# Fitting a nanobody to nitroreductase NfnB

How does a binder grip a surface that is both oily and charged? This site on nitroreductase NfnB, from Pseudomonadota, sets aromatic rings among acidic and basic side chains, across helices and a long loop. A nanobody must cover the greasy parts without stranding a charge away from water.

The target sequence: MKVSEALDTRITCRAYTDQPVEAEKINRILQSAARSPSGGNLQPWHVWAIGGEKLAEFRSIVQSKIVDNPFGDGATEYDIYPKELSEPYKARRAKCGEDMYASINVAREDKAERQKHFNRNFDLFGAPAAMFFAIDRQMGLGQWSDLGMYIQSIMLMAREEGLHTAPQEAWALWYKTIGEFLAIPDNLMFFCGMGIGYMDENAPINTLRTDRADFNEYAHIEGF

The starting nanobody: EVQLVESGGGLVQAGGSLGLSCSASGLYFHASIMGWYRQAPGKQREFVARISSLGDTDYADTVKGRFTISRDNAKNTVYLQMNSLKPEDTAVYYCSSDLWGILDYWGQGTLVTVSS

Co-folded model of the target and the binder:
């Protein structure tokens, strides 16, 4: 698969088949993604990939805890968004959410149904495998960007392997549970999770294609 | 079922103080940005105060130094302490919650009347 094809076909996949992900594919993806650049070659990324019985155990723990803690571990360790988004980011986030719910025919007024779909994050949208990412708490903005490049490289390599992904910052609500389950050292801050698997091509929610801003809005070219 | 229930509204003399509370249920309170908005008769709803999940606060310029937002995550409750009240503070005060722009909710509002 060409890099351009991986970029063109990569979506946030919110419904998966039950086909297991082969361990060999996970190994190739994680090793190849480690070619991602980082400032000073710090390689600030830490990843845990789980599937099969380990993932089933994780799901069981989360489902057990939801009974008494329906809203996660009680806090996040970082703000996922600024307190106030300016334009155009505010409008873009609103449109993204409305387009997603429109793809599954859920009206804005139907708050209960929207919350039900939000809760599918904590079942990894049915993904048969998952990845969890952390970064050392000492790291700054450049290293956070390096972590993002590693995660994006994983998503591109997943497309080459015939897989799809769904990165999920919503797992920040479960940072204590995840940290205990994976034995993440205290010097590492949990960032996010990612479902990985074979896309259910028949699921309406997988028809969503988020738009992009006009080229001249984000790119400025001079001296060619 | 999601509920945001404001209380503590009423009549107060100019220069006085009033405390509002908002009890939340059926939502991700601890991860949500909680806020207060107000709407005076014949005016648009305006921002008053907000508090992030991490406790960082933000205020409208018209209320800075007079109003204080706080939250008690154990009680799923957000508060607005209003001091040095002015007749211009007369409005219906609405509690709000926002989870990442995905799940947003509003209370029914509580009336605050500041007499001169």
């Amino acid at each position: 698969m060409k890099v351009s094809e991986a970029l063109d076909t990569r979506i946030t996949c919110r419904a998966y088949t039950d086909q297991p992900v082969e361990a060999e594919k996970i190994n190739r993806i994680l090793q190849s993604a480690a070619r991602s650049p980082s400032g000073g070659n710090l390689q600030p990324w830490h990843v845990w990939a789980i599937g099969g019985e380990k993932l089933a155990e994780f799901r069981s723990i989360v489902q057990s805890k939801i009974v008494d803690n329906p809203f996660g571990d009680g806090a996040t360790e970082y703000d996922i968004y600024p307190k106030e988004l300016s334009e155009p980011y505010k409008a873009r986030r609103a449109k993204c959410g409305e387009d997603m719910y429109a793809s599954i025919n859920v009206a804005r007024e139907d708050k209960a149904e929207r919350q039900k779909h939000f809760n599918r994050n904590f079942d990894l949208f049915g993904a048969p495998a998952a990845m969890f990412f952390a970064i050392d708490r000492q790291m700054g903005l450049g290293q956070w960007s390096d972590l993002g490049m590693y995660i994006q490289s994983i998503m591109l390599m997943a497309r080459e392997e015939g897989l799809h992904t769904a990165p999920q910052e919503a797992w920040a609500l479960w940072y204590k549970t995840i940290g205990e389950f994976l034995a993440i050292p205290d010097n590492l801050m949990f960032f996010c999770g990612m479902g990985i698997g074979y896309m259910d091509e028949n699921a309406p929610i997988n028809t969503l294609r988020t738009d992009r801003a006009d080229f001249n809005e984000y790119a400025h070219i001079e001296g060619f | 079922e999601v509920q945001l229930v404001e209380s503590g509204g009423g009549l107060v003399q100019a220069g006085g103080s009033l405390g509002l509370s908002c009890s939340a249920s059926g939502l991700y309170f601890h991860a949500s940005i909680m806020g207060w908005y107000r709407q005076a008769p014949g005016k648009q709803r305006e921002f008053v105060a907000r508090i992030s999940s991490l406790g960082d606060t933000d205020y409208a310029d018209t209320v800075k130094g007079r109003f204080t937002i706080s939250r008690d995550n154990a009680k799923n409750t957000v508060y607005l302490q209003m001091n040095s009240l002015k007749p211009e503070d007369t409005a219906v005060y609405y509690c709000s919650s926002d989870l990442w722009g995905i799940l947003d909710y509003w209370g029914q509002g509580t009336l605050v009347t500041v007499s001169s």

Numbering runs sequentially along each chain, without an antibody scheme. All structures and outcomes here are computed from predicted interfaces, not measured. Every change is in the binder, and each mutant is built on the current lead, initially the starting nanobody.

## p.Ser52Thr and p.Leu103Gly

Ser52 in CDR2 grazes target Asp79 and Lys83, while Leu103 in CDR3 rests on target Arg114, Gln115 and Phe118. Is predicted binding worse or better with p.Ser52Thr and p.Leu103Gly?

Worse, and no reliable pose emerges. Glycine removes the side chain covering that helix, a plausible cost, though threonine's extra methyl may also contribute.

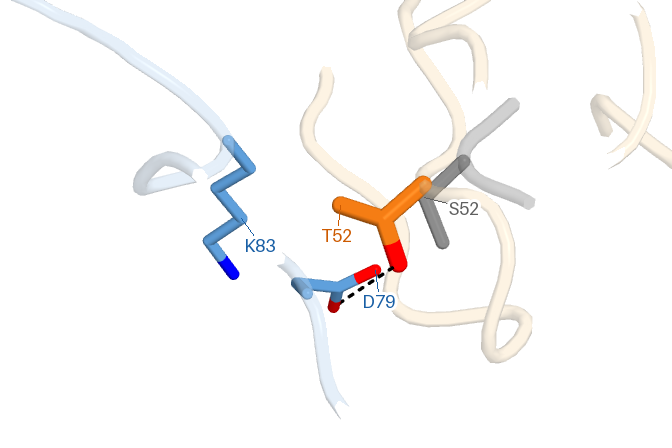
Close-up of p.Ser52Thr with target Asp79 and Lys83, showing the old side chain in gray, the new in orange and target residues in blue. Throughout, dashed lines are the polar contacts of just the one model drawn; the discussion ignores those that don't recur across predictions.

## p.Leu103Lys and p.Tyr105Ile

Near Leu103 and its helical patch, CDR3's Tyr105 lies against target Lys111 and hydrogen-bonds to Gln115. Is the mutant with p.Leu103Lys and p.Tyr105Ile a stronger predicted binder than the current lead?

No, far weaker, with no dependable placement. Lysine brings positive charge toward target Lys111 and Arg114, and isoleucine cannot make tyrosine's hydrogen bond. Either could hurt.

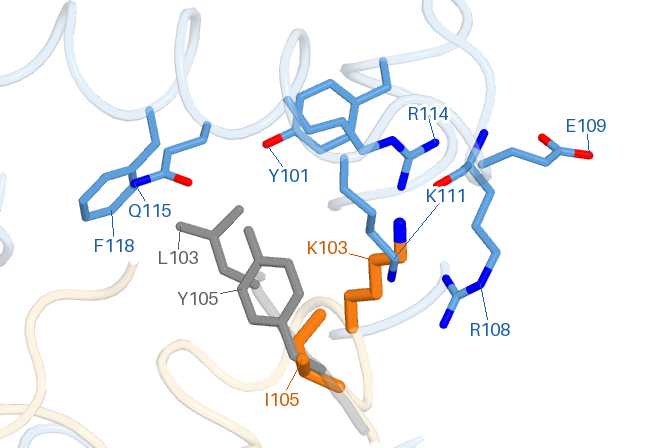
p.Leu103Lys and p.Tyr105Ile, laid onto the earlier design's pose, with target Lys111, Arg114, Gln115 and Phe118.

## p.Ile102Leu and p.Leu103Val

CDR3's Ile102 shares target Phe118 with its neighbor Leu103. How does the mutant with p.Ile102Leu and p.Leu103Val stack up against the current lead on predicted binding?

Behind it, and its pose is uncertain. Both positions stay hydrophobic, but the shorter valine may fail to reach the helix.

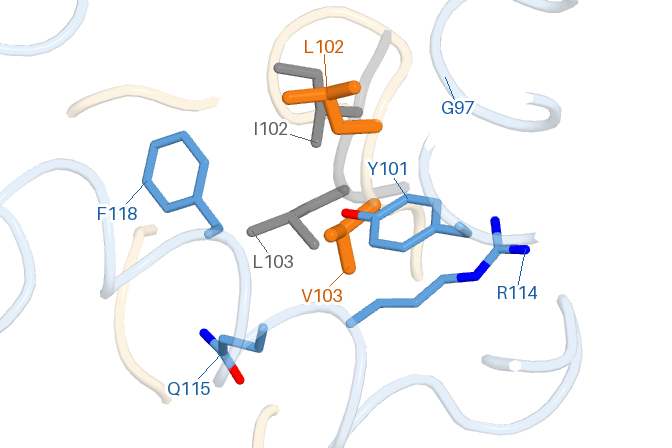
p.Leu103Val and p.Ile102Leu with target Arg114, Gln115 and Phe118.

## p.Leu27Ile and p.Ile102Leu

Leu27 in CDR1 only brushes target Phe71, and Ile102 sits against target Phe118. Do p.Leu27Ile and p.Ile102Leu weaken the modelled interaction?

No, it tightens, and this mutant becomes the current lead. Both residues keep the same partners, so the contacts do not explain the gain. Since Leu102 is acceptable here, valine looks the likelier culprit in the previous mutant.

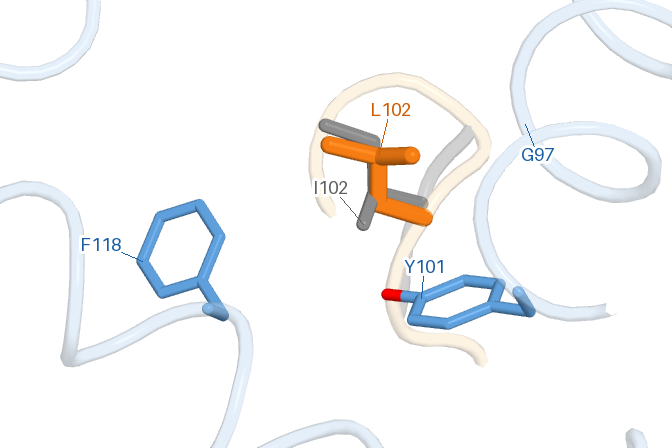
p.Ile102Leu with target Gly97, Tyr101 and Phe118.

## p.Ile27Tyr and p.Asp104Gln

Ile27 skims target Phe71. CDR3's Asp104 holds target Lys111 through a salt bridge and a backbone hydrogen bond. Is computed binding worse or better with p.Ile27Tyr and p.Asp104Gln?

Worse, without a trustworthy pose. Neutral glutamine cannot form the salt bridge, and tyrosine may be too bulky at position 27; the two effects cannot be separated.

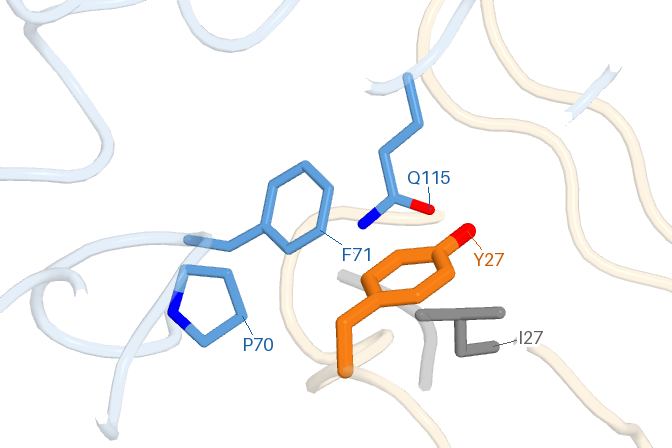
p.Ile27Tyr with target Pro70, Phe71 and Gln115.

## p.Ile27Trp and p.Leu102Val

Ile27 lightly touches target Phe71, while Leu102 leans on target Phe118. Is the mutant with p.Ile27Trp and p.Leu102Val expected to bind more strongly than the current lead?

No, more weakly, and the model cannot place it reliably. Tryptophan may crowd position 27, or valine may fall short of Phe118.

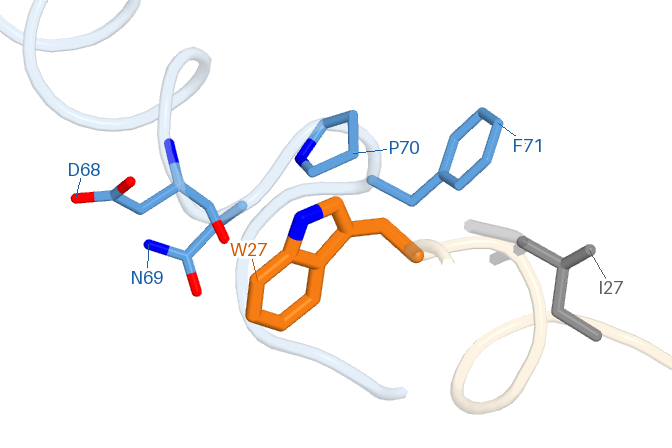
p.Ile27Trp with target Asn69, Pro70 and Phe71.

## p.His30Ser and p.Trp100Leu

CDR1's His30 contacts target Gly74, Ala75 and Leu173. CDR3's Trp100 nestles among target Ile80, Tyr81, Phe118, Ala170 and Leu173. How does the mutant with p.His30Ser and p.Trp100Leu stack up on predicted binding?

Far behind the current lead, with no convincing pose. Both changes trade a ring for something smaller. Leucine is oily, but probably cannot span the pocket that tryptophan fills.

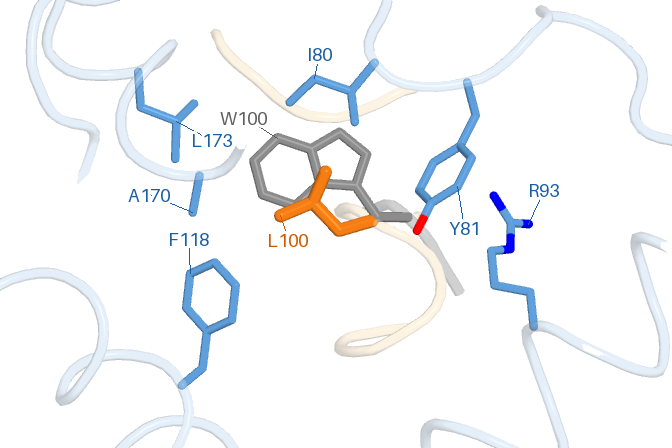
p.Trp100Leu with target Ile80, Tyr81, Phe118, Ala170 and Leu173.

## p.Asp56Gln

Asp56 in CDR2 sits close to target Asp79, negative charge beside negative charge. Does p.Asp56Gln weaken the predicted interaction?

No, it is essentially unaffected, and the current lead stays. Glutamine removes the like-charge pairing but hardly touches target Asp79 or Lys83. Relieving that repulsion is apparently not enough by itself.

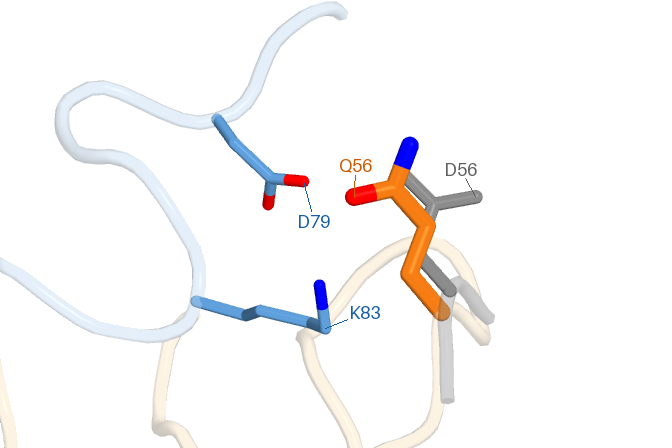
p.Asp56Gln with target Asp79 and Lys83.

## p.His30Tyr and p.Leu99Phe

His30 lies against target Gly74, Ala75 and Leu173, and CDR3's Leu99 against target Phe118. Is modelled binding worse or better with p.His30Tyr and p.Leu99Phe?

Better, and both changes enter the current lead. Tyr30 keeps histidine's partners, adds target Phe71 and Thr76, and hydrogen-bonds to the Phe71 backbone. Phe99 reaches target Leu173 as well as Phe118, although binder Leu103 loses Phe118. The larger rings probably cover more nonpolar surface, but neither can take sole credit.

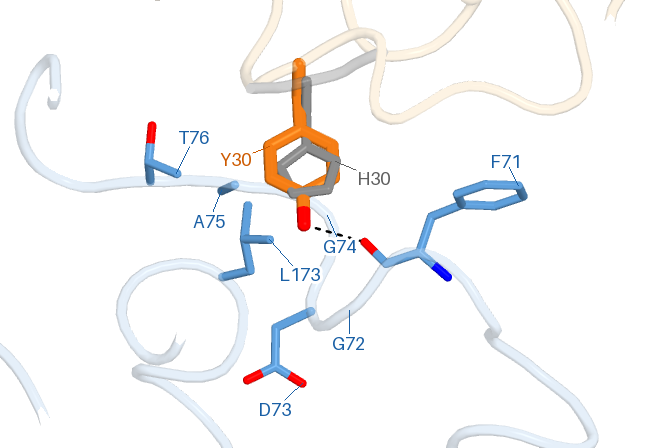
p.His30Tyr with target Phe71, Gly74, Ala75, Thr76 and Leu173.

## p.Trp100Glu

Trp100 occupies the pocket lined by target Ile80, Tyr81, Phe118, Ala170 and Leu173. Is the p.Trp100Glu mutant a stronger predicted binder than the current lead?

No, far weaker, and no credible pose remains. This single change shows how much position 100 matters. Glutamate likely leaves the oily pocket underfilled while bringing a charge that prefers water.

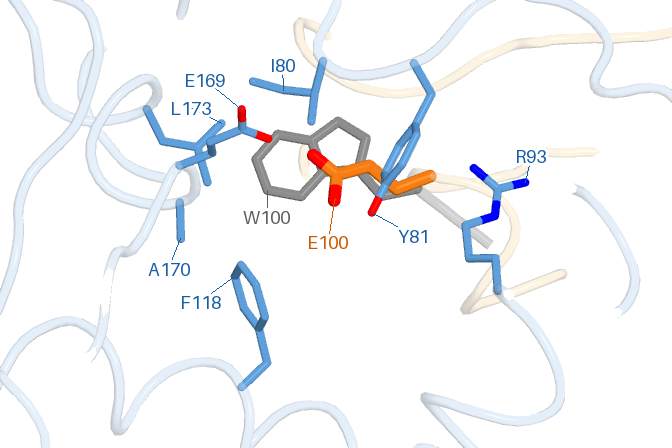
p.Trp100Glu, laid onto the earlier design's pose, with target Ile80, Tyr81, Phe118, Glu169, Ala170 and Leu173.

## p.Trp100Asp and p.Tyr105Gln

Trp100 fills that same pocket, and Tyr105 rests on target Lys111. How does the mutant with p.Trp100Asp and p.Tyr105Gln stack up on computed binding?

Behind the current lead. Asp100 merely grazes target Tyr81 and Arg93, and Gln105 scarcely meets Lys111. Binder Leu102 shifts from target Phe118 to Gly97 and Glu98, Leu103 loses target Gln115, and Asp104 loses its backbone bond to Lys111. Binder Tyr28 gains a hydrogen bond to Gln115. CDR3 seems to slip without its rings, though the contacts leave unclear why this costs less than Glu100.

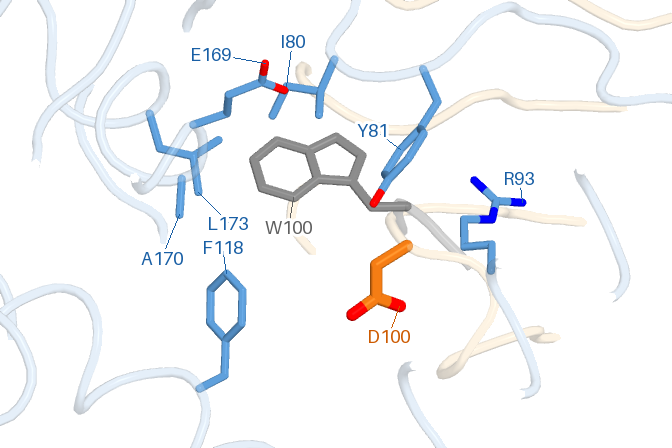
p.Trp100Asp with target Ile80, Tyr81, Arg93 and Phe118.

## p.Tyr30Pro and p.Ser52Ile

Tyr30 covers the target loop from Phe71 to Thr76, and Ser52 now hydrogen-bonds to target Asp79. Do p.Tyr30Pro and p.Ser52Ile weaken the predicted interaction?

Yes, greatly, and the pose becomes unreliable. Proline removes the aromatic ring and may distort CDR1, while isoleucine puts a nonpolar group where a hydroxyl served a carboxylate.

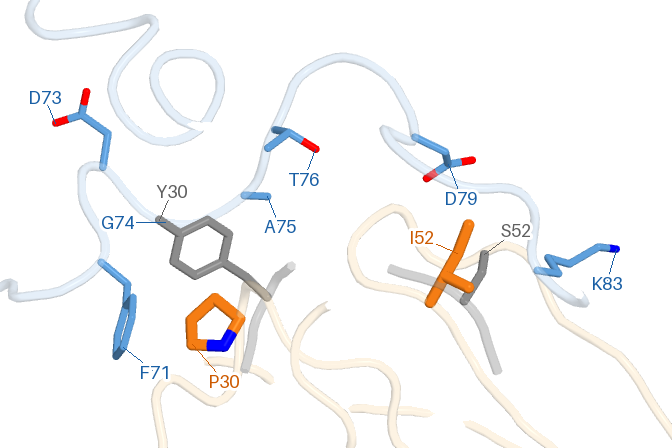
p.Tyr30Pro and p.Ser52Ile with target Phe71, Gly74, Thr76 and Asp79.

## p.Arg50His and p.Phe99Gln

CDR2's Arg50 forms a salt bridge with target Glu84, and Phe99 covers target Phe118 and Leu173. Is binding expected to be worse or better with p.Arg50His and p.Phe99Gln?

Much worse, with no secure placement. Histidine is shorter and mostly neutral, so probably forfeits the bridge, and polar glutamine is a poor match for an oily patch.

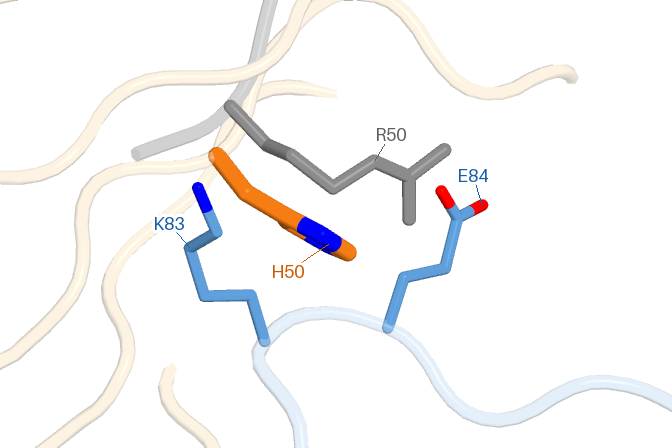
p.Arg50His with target Lys83 and Glu84.

## p.Leu103Phe

In the current lead, Leu103 contacts target Lys111 and Gln115. Is the p.Leu103Phe mutant a stronger predicted binder?

Yes, stronger, and it becomes the current lead. Phe103 lies across target Arg114, Gln115 and Phe118. Meanwhile, binder Tyr28 loses its hydrogen bond to target Asn119, and Asp104 its salt bridge to target Lys111. A broad ring against the helix apparently outweighs both losses.

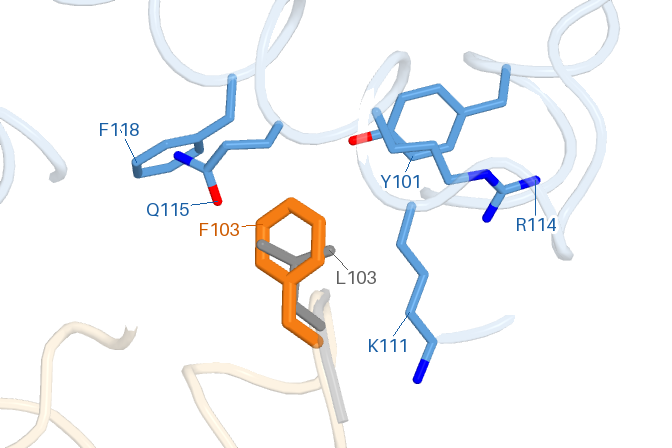
p.Leu103Phe with target Lys111, Arg114, Gln115 and Phe118.

## p.Ser53Gly and p.Asp56Ser

CDR2's Ser53 hydrogen-bonds to target Asp79, while Asp56 sits near that same acid and touches target Lys83. How does the mutant with p.Ser53Gly and p.Asp56Ser stack up on modelled binding?

Ahead of the current lead, which it replaces. Gly53 hardly contacts Asp79, but the backbone of binder Leu54 now bonds to it. Ser56 hydrogen-bonds to Lys83, and binder Asp58 no longer sits close to target Glu84. Since neutral Gln56 gained nothing, the benefit probably involves a better-settled loop, not just lost charge.

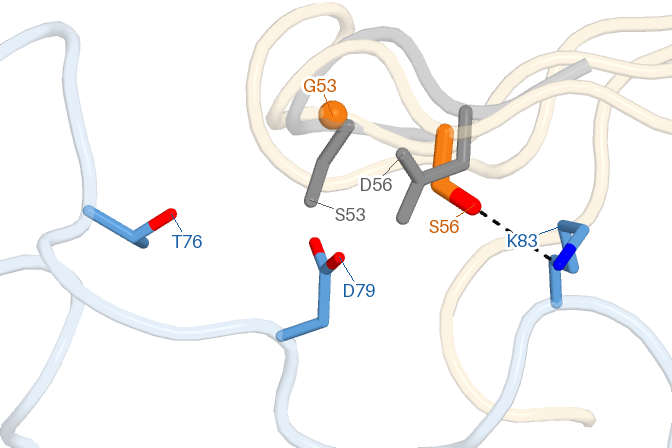
p.Asp56Ser and p.Ser53Gly with target Thr76, Asp79 and Lys83.

## p.Leu102Phe and p.Phe103Tyr

Leu102 touches target Phe118, and Phe103 now rests on target Arg114 and Gln115. Do p.Leu102Phe and p.Phe103Tyr weaken the computed interaction?

No, it is about the same, so the current lead stands. Phe102 keeps Phe118, while Tyr103 moves to target Arg108 and Lys111, hydrogen-bonding to the Arg108 backbone. This looks like an even exchange of contacts.

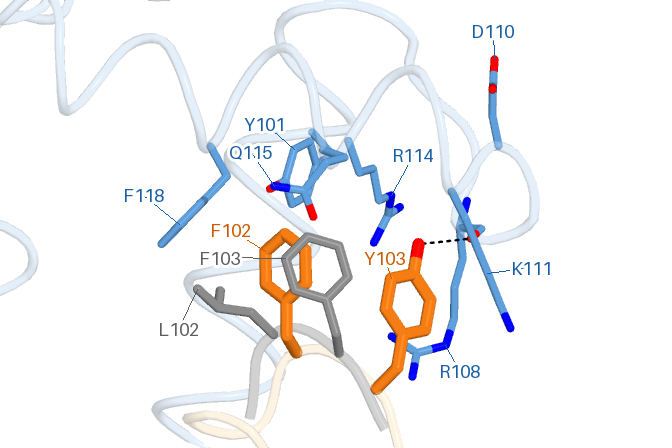
p.Phe103Tyr and p.Leu102Phe with target Arg108, Lys111, Arg114, Gln115 and Phe118.

## p.Tyr30His and p.Phe103Leu

Tyr30 spans target Phe71, Gly74, Ala75, Thr76 and Leu173, and Phe103 covers target Arg114 and Gln115. Is predicted binding worse or better with p.Tyr30His and p.Phe103Leu, both starting residues?

Worse. His30 keeps the bond to the Phe71 backbone but loses Thr76, and Leu103 trades Arg114 for Lys111. Binder Asp104 regains its salt bridge, and Tyr28 swaps a bond to the target Pro70 backbone for one to Asn119 and contact with Gln115. These recoveries apparently cannot repay the reduced ring coverage.

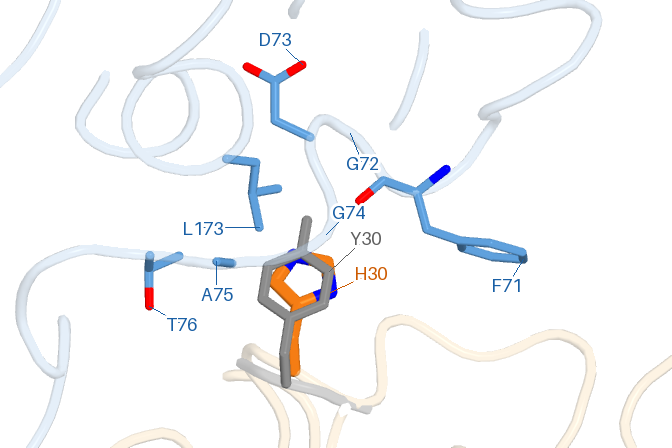
p.Tyr30His with target Phe71, Gly74, Ala75, Thr76 and Leu173.

## What this target wants

The best design carries p.Leu27Ile, p.His30Tyr, p.Ser53Gly, p.Asp56Ser, p.Leu99Phe, p.Ile102Leu and p.Leu103Phe. Its interface is confidently modelled, and it is predicted to bind far better than the start.

Its sequence: EVQLVESGGGLVQAGGSLGLSCSASGIYFYASIMGWYRQAPGKQREFVARISGLGSTDYADTVKGRFTISRDNAKNTVYLQMNSLKPEDTAVYYCSSDFWGLFDYWGQGTLVTVSS

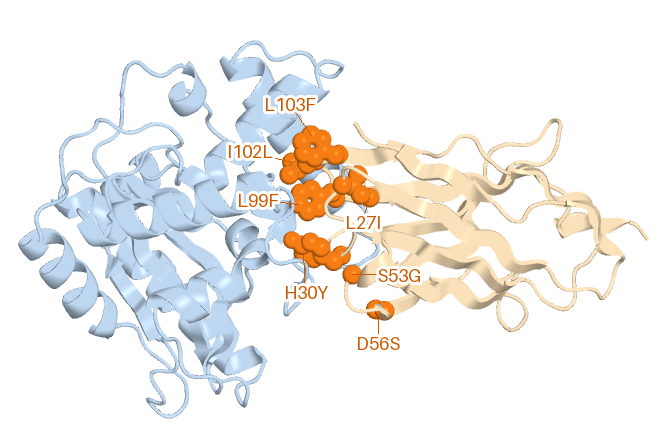
The whole final complex, with the target pale blue, the binder pale orange and side chains that differ from the start as orange spheres.

The predictions favor an aromatic center. Binder Trp100 fills the target's hydrophobic pocket, while Tyr28, Phe99 and Leu102 gather around target Phe118. Tyr30 covers the loop beside target Phe71, and Phe103 the helix at Arg114 and Gln115.

Around this center, they favor matched polar partners. Binder Arg50 pairs with target Glu84, Asp58 with Lys83, and Asp98 with Arg93. Small CDR2 residues suit the loop, with Ser52 bonding to target Asp79 and Ser56 to Lys83, while binder Asp104 and Tyr105 meet target Lys111.

The clearest thing to avoid is an acid in place of Trp100. On less certain evidence from paired changes, the predictions also disfavor bulky rings at 27, serine or proline at 30, a polar residue at 99, and small or positive residues at 103.